A minibinder against an E3 ubiquitin-protein ligase

We start with an 81-residue minibinder that sets a strand and a helix against a eukaryotic E3 ubiquitin-protein ligase.

Target sequence: MRFHQSRQSLPGYYDCGTITIDYSFPSGTQRPEHPNPGQRYDGTHRTAYLPDNYEGREVLQLLRRAFDARMVFTVGTSVTSGQQNQVTWNDIHHKTSMSGGPQGFGYPDPGYLRRVKEDLAAKGIR

Starting binder: QEERERREAERAAREMLEVIGIPESEYVLLPESRKLTAADWAKMEFNPYGEPKYEFIFKLKDGKTGYVYAYEDGSISYEER

Co-folded model of the target and the binder:
Amino acid sequence: MRFHQSRQSLPGYYDCGTITIDYSFPSGTQRPEHPNPGQRYDGTHRTAYLPDNYEGREVLQLLRRAFDARMVFTVGTSVTSGQQNQVTWNDIHHKTSMSGGPQGFGYPDPGYLRRVKEDLAAKGIR
Amino acid sequence: QEERERREAERAAREMLEVIGIPESEYVLLPESRKLTAADWAKMEFNPYGEPKYEFIFKLKDGKTGYVYAYEDGSISYEER
């Protein structure tokens, strides 16, 4: 998990910079908690964006804890492609675009930081 | 001027650790921290943020090592190894 802090602002957060999160999840063999134990899955790299303000930094620290607890990703069927044995988000919503609003997985999205904290709380991350 | 630039980059690096939730009591800056050269960049794999100017190395309380890179544009990155 890598973090990058820059001065560029996100839509809807013009008074602060941006935190970029780079997740790396290696290839592996599915464990008993996964849908198809013993089968392989390919690793992934994912990028996500947060505003570099108080609430964005709060979410960042929660996401770091969630990643260390192996709660950010899981293996399942991709809702986009329908392919099995894919690394997927584990019901913790991320903004993977800087723009495009809610439909584009991006900003602006004025309820997002509250909602992702609720996602994290549902996993026991506070 | 170079000493001032390094000191400012180090301050930003320490702030980055605080931003990600690592308080000052949980890390120590290592003396291997340094200004990077073209030979160092040649050894680096793809880096989407460009060529870093400084590398700050921190020993963490949990035994991990934190690497902070300061870039010419003033941006900062952090990774653990």
């Amino acid at each position: 998990m890598r973090f990058h802090q820059s001065r560029q602002s996100l839509p809807g957060y013009y008074d602060c910079g941006t935190i970029t999160i780079d997740y790396s999840f290696p290839s592996g063999t599915q464990r008993p908690e996964h849908p198809n134990p013993g089968q392989r899955y390919d690793g992934t790299h994912r990028t996500a964006y947060l505003p570099d303000n108080y609430e964005g930094r709060e979410v960042l620290q929660l996401l770091r804890r969630a990643f260390d607890a192996r709660m950010v990703f899981t293996v399942g069927t991709s809702v986009t492609s329908g392919q099995q044995n894919q690394v997927t988000w584990n019901d913790i919503h991320h903004k993977t675009s800087m723009s495009g609003g809610p439909q584009g997985f991006g900003y602006p999205d004025p309820g997002y930081l509250r909602r992702v904290k609720e996602d994290l709380a549902a996993k026991g991350i506070r | 001027q170079e000493e001032r630039e390094r000191r400012e980059a180090e301050r930003a690096a320490r702030e980055m650790l605080e931003v990600i939730g690592i308080p000052e009591s949980e890390y120590v800056l290592l003396p291997e921290s340094r200004k990077l050269t073209a030979a160092d960049w040649a050894k680096m794999e793809f880096n989407p943020y460009g060529e870093p100017k400084y590398e700050f190395i921190f020993k963490l309380k949990d035994g991990k090592t934190g690497y902070v890179y300061a870039y010419e544009d003033g941006s900062i990155s952090y990774e653990e190894r």

The binder's fourth strand pairs with a target strand, with backbone hydrogen bonds from I76 and Y78 to target Q5 and F3. Its first helix lays M16 and I20 on target F3, and V19 on R57 of a target helix. Binder E79 and E80 form salt bridges with target R2 and R64.

All structures and binding effects here are computed, and none is measured. Each mutant is compared with the parent, the best design up to that point.

We begin with V19L and S77E, which are predicted to weaken binding sharply. In the parent, V19 rests on target R57 and S77 on target H4. The mutant cannot be placed reliably on the target, so its contacts offer no explanation.

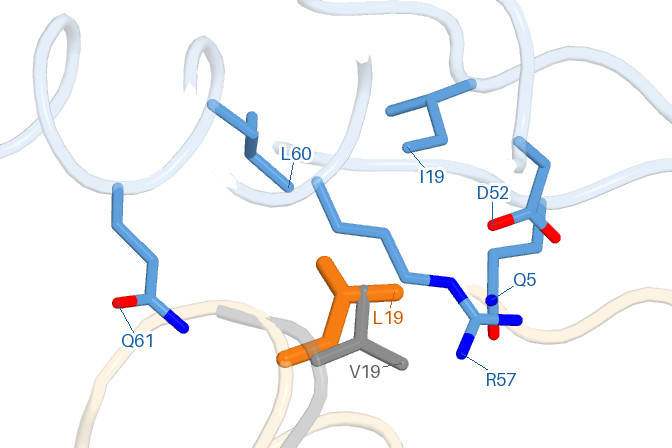
V19L near target R57, L60 and Q61, with the old side chain gray, the new one orange and target residues blue. These views use one predicted model apiece and draw its polar contacts as dashes; only those that persist from model to model count as bonds in the text.

With M16I and I22Y, computed binding goes down. I16 still touches target F3 and Q5, while loop residue 22 trades packing on target R64 for a hydrogen bond. Binder K64 also ends up near that arginine, so repulsion may contribute.

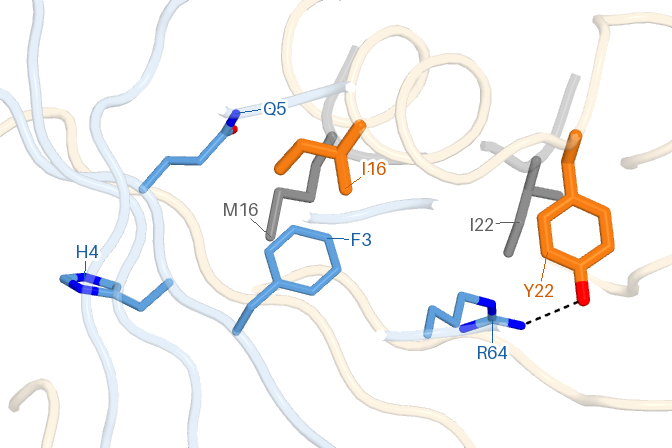
M16I and I22Y with target F3, H4, Q5 and R64.

Y71I, in the third strand, leaves computed binding about level. Either side chain only grazes target H4, and small gains and losses nearby may cancel. The parent stays.

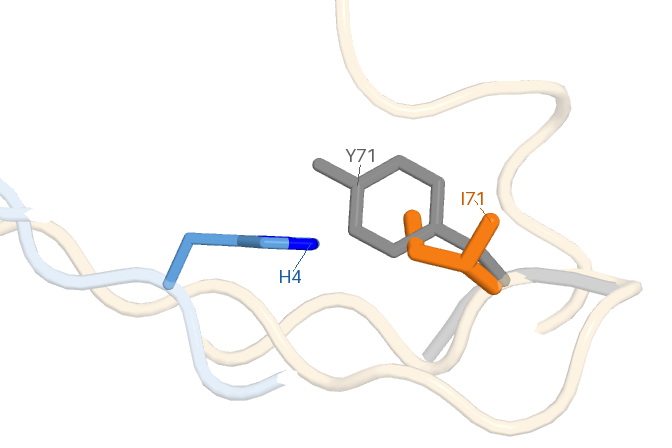
Y71I beside target H4.

Together, E15A, M16K and G21R are expected to hurt badly. No trustworthy bound arrangement emerges. E15 and G21 have little contact in the parent, whereas M16 lies on target F3. Putting a charge there, and making the binder more positive near target arginines, are both plausible costs.

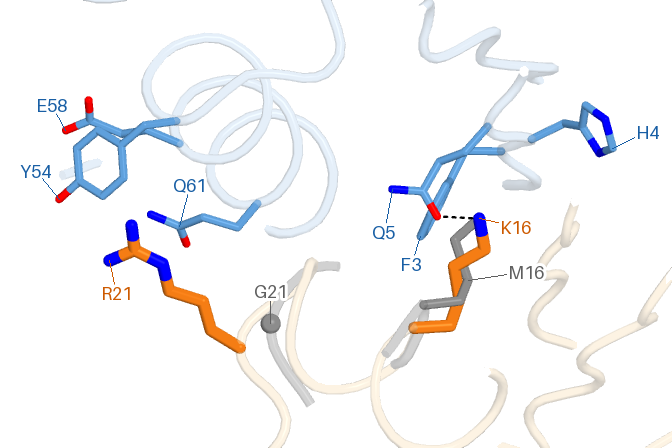
M16K and G21R with target F3, Q5, E58 and Q61.

Y49E with Y78H is predicted to weaken binding. Loop residue 49 keeps touching target H4 but loses its packing on target R2 and its hydrogen bond to target D22. H78 preserves the strand pairing but no longer packs on target F3. Either tyrosine could be the one that is missed.

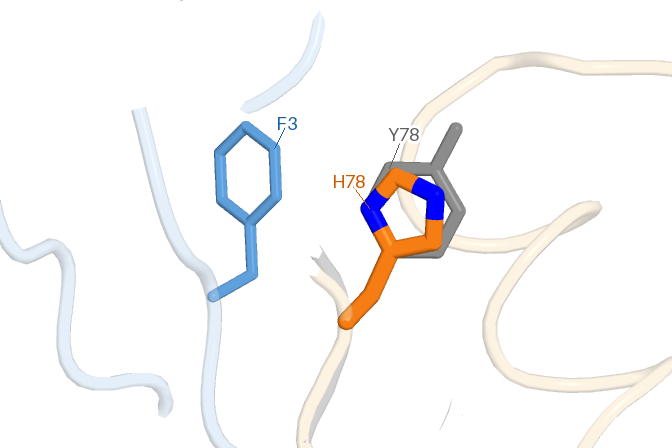
Y78H beside target F3.

Next comes I76V, and computed binding goes up. The backbone pairing with target Q5 persists, binder E15 gains a salt bridge to target R57, and binder Y49 comes off target R2. The smaller side chain may let the helix settle differently. This becomes the parent.

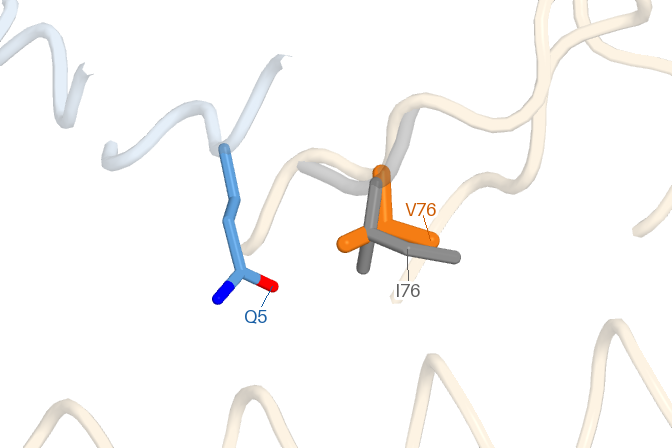
I76V beside target Q5.

Combining V19M, I22D and S75L sends computed binding far down. M19 reaches further, to target F3 and Q5, but D22 leaves target R64 and L75 gives up the serine's contacts with target H4 and S6. Binder V76 unpairs from target Q5, and E15 and Y49 lose their polar links. New contacts from binder E45 and F46 apparently cannot repay those losses.

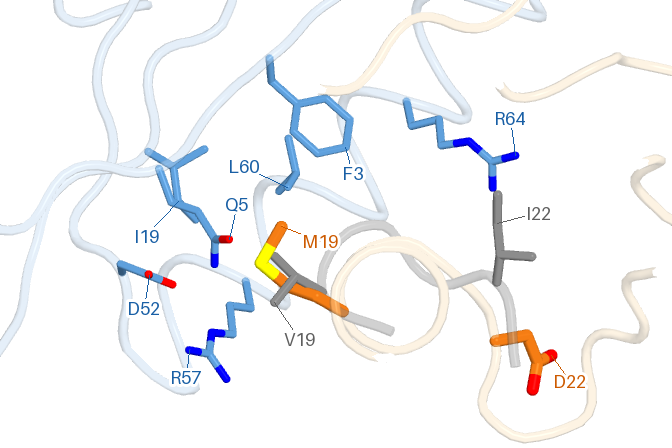
V19M and I22D with target F3, Q5, R57 and R64.

M16L makes little predicted difference and is not kept. Methionine covers target F3, H4 and Q5, leucine only Q5, though binder I20 picks up target L60. Another flexible nonpolar side chain seems tolerable here.

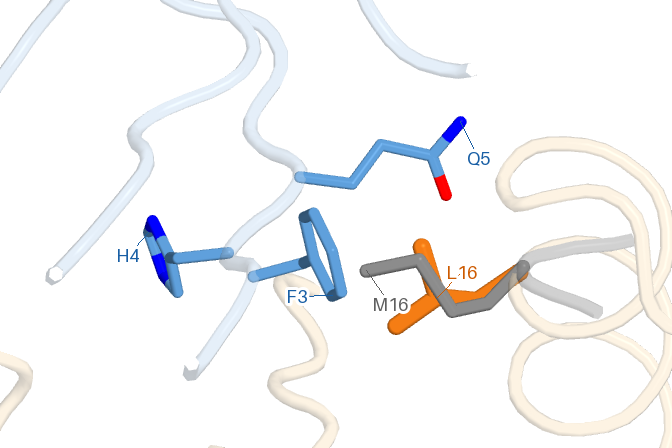
M16L with target F3, H4 and Q5.

For V19A, computed binding holds steady, and the parent stands. Alanine keeps the packing on target R57 and the backbone hydrogen bond to target Q61, suggesting that little bulk is needed. Binder I20 gains target L60, while E15 loses its salt bridge.

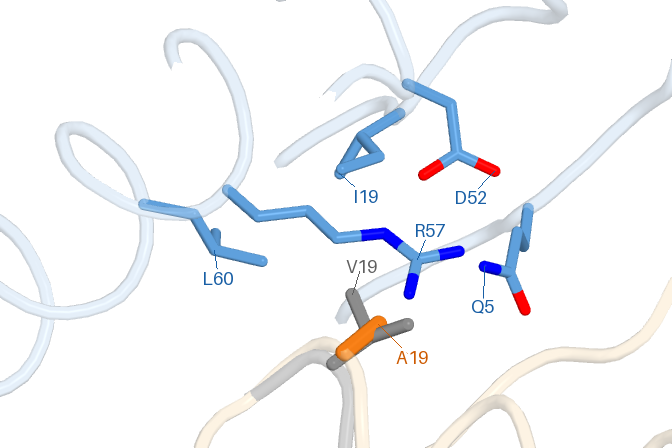
V19A near target R57 and L60.

N47D is predicted to strengthen binding. The loop asparagine hardly reaches target R2, but aspartate, almost the same shape with a negative charge, forms a salt bridge with it. That is the likely gain. Binder Y71 also hydrogen bonds to R2, and S77 to target H4. We carry D47 forward.

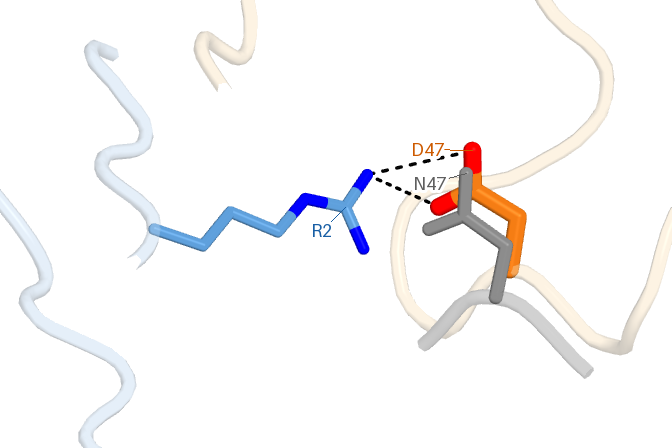
N47D beside target R2.

The pair I20V and I22T is expected to help. At the helix end, V20 keeps target F3 and the backbone bond to target R64, and adds packing on that arginine, which T22 now only brushes. Binder V19 also reaches target I19. Smaller residues may let the helix sit closer, though we cannot divide the credit. Both join the parent.

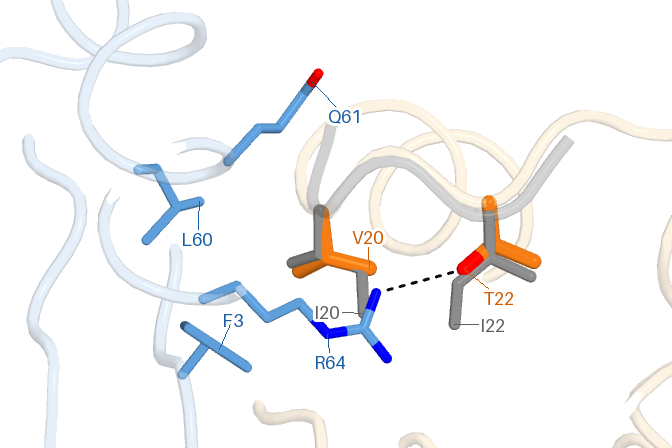
I20V and I22T with target F3, L60, Q61 and R64.

Computed binding drops steeply with E15Q, V19Q and E80W. Two salt bridges disappear, from position 15 to target R57 and from position 80 to target R64. Q19 hydrogen bonds to target Q5 but loses its backbone bond to target Q61. W80 spreads over target M1, F3 and R64, yet the extra surface seems a poor exchange.

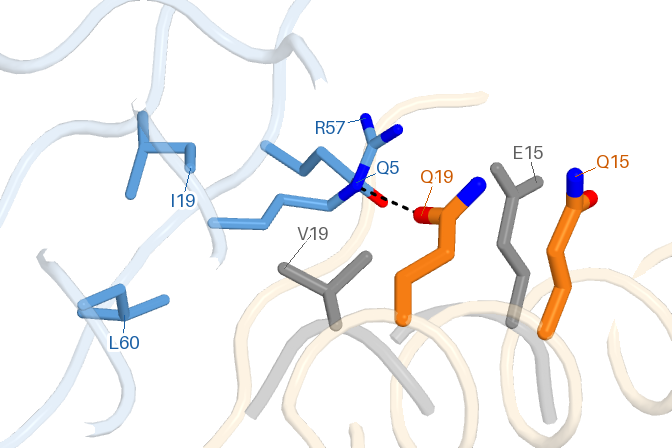
V19Q and E15Q with target Q5, I19, R57 and L60.

On the current parent, V19A again has no clear predicted effect. Alanine lets go of target I19 but holds target R57 and Q61. Valine stays in place.

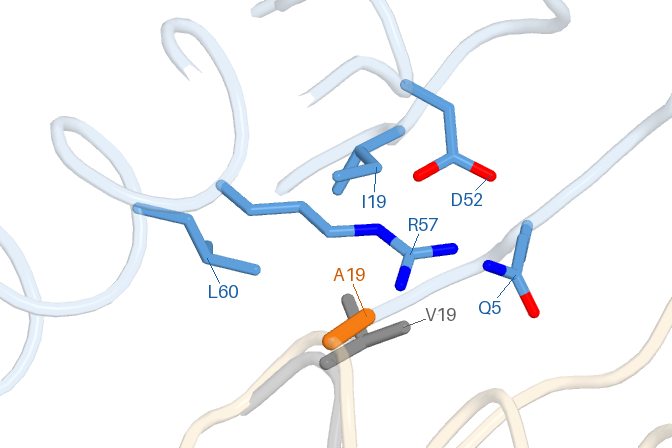
V19A with target I19, R57 and L60.

Y49I, Y71Q and Y78W are predicted to weaken binding greatly. The mutant has no dependable placement, so we can only say what the parent offers: Y49 and Y71 pack on target H4 and hydrogen bond to target D22 and R2, respectively, while Y78 lies on target F3. Any of the three mutations could be responsible.

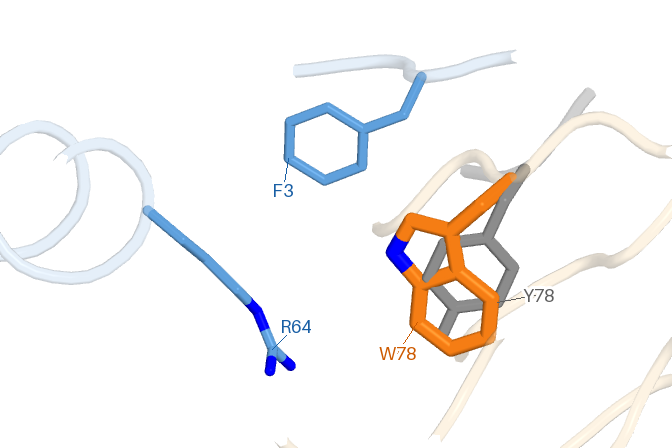
Y78W with target F3 and R64.

With E15D, V19A and V76T, computed binding rises. The shorter D15 keeps the salt bridge to target R57 and adds a hydrogen bond to target Q5, despite sitting near the like charge of target D52. T76 preserves the strand pairing, and binder E79 stops packing on target R2. Since V19A alone is neutral, the gain probably involves the other two or the combination. All three are carried forward.

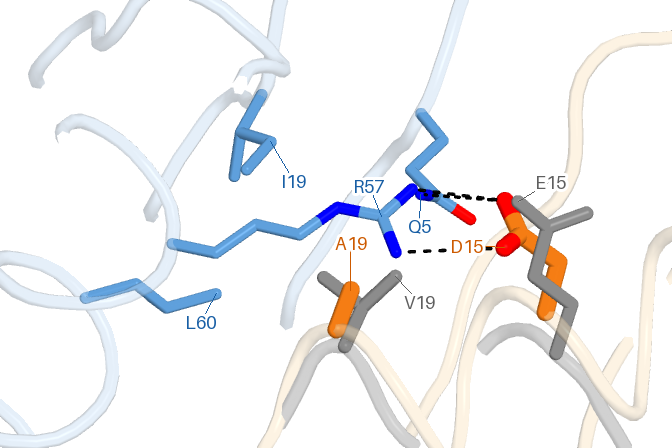
V19A and E15D with target Q5, I19, R57 and L60.

M16N is expected to hurt severely. Asparagine touches target F3 and hydrogen bonds to target Q5, but loses methionine's packing on target H4 and Q5. Given that leucine is tolerated with fewer contacts, the likely problem is a short polar group where nonpolar bulk is wanted.

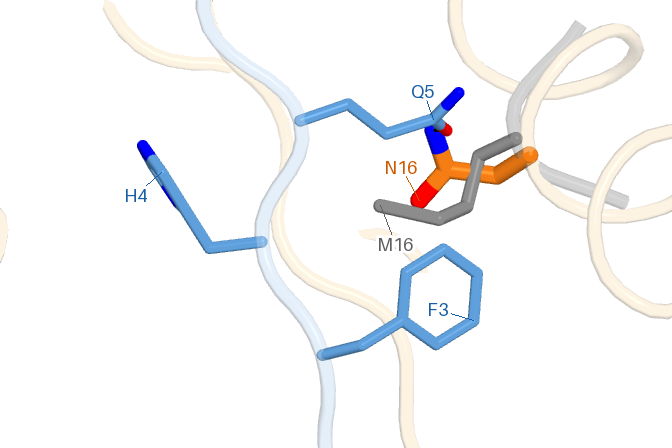
M16N with target F3, H4 and Q5.

V20T leaves computed binding essentially unchanged and is not adopted. Threonine has valine's branched shape and makes the same contacts with target F3 and R64, so shape may matter more than polarity here.

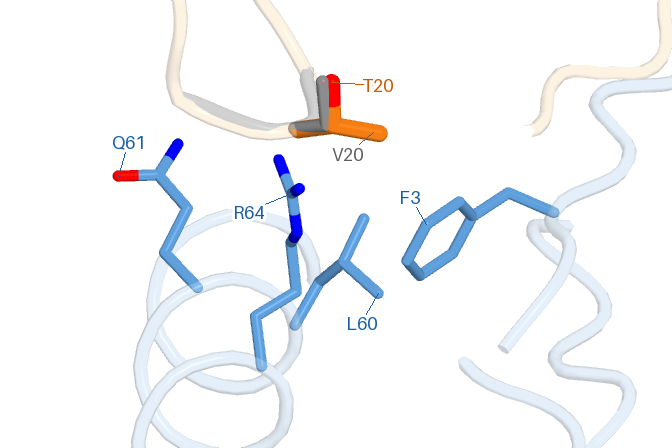
V20T with target F3, L60, Q61 and R64.

The best design overall carries E15D, V19A, I20V, I22T, N47D and I76T relative to the start. Its predicted binding is far stronger, and its interface is modelled with confidence.

Final binder: QEERERREAERAARDMLEAVGTPESEYVLLPESRKLTAADWAKMEFDPYGEPKYEFIFKLKDGKTGYVYAYEDGSTSYEER

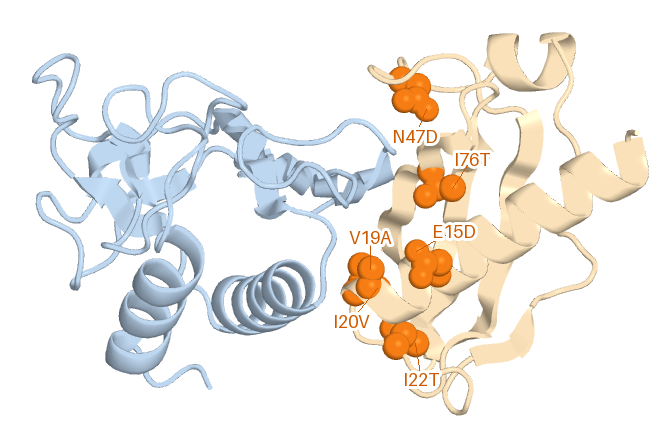
The final complex, with the target pale blue, the binder pale orange and side chains that differ from the start as orange spheres.

So what does this target want? The predictions favor a binder strand paired with target F3 and Q5 through positions 78 and 76, with valine or threonine at 76 and serines at 75 and 77 bonding to target H4. They favor acidic side chains facing three target arginines: 47 for R2, 15 for R57 and 80 for R64, with only the first supported by a single mutation. On the helix, they favor methionine or leucine at 16, alanine or valine at 19, and valine or threonine at 20.

The clearest thing to avoid is a short polar residue at 16. Larger residues at 19 and replacements of Y49 and Y78 also accompany weaker predicted binding, though always alongside other mutations. Extra contacts that come at the expense of strand pairing or salt bridges are not expected to pay.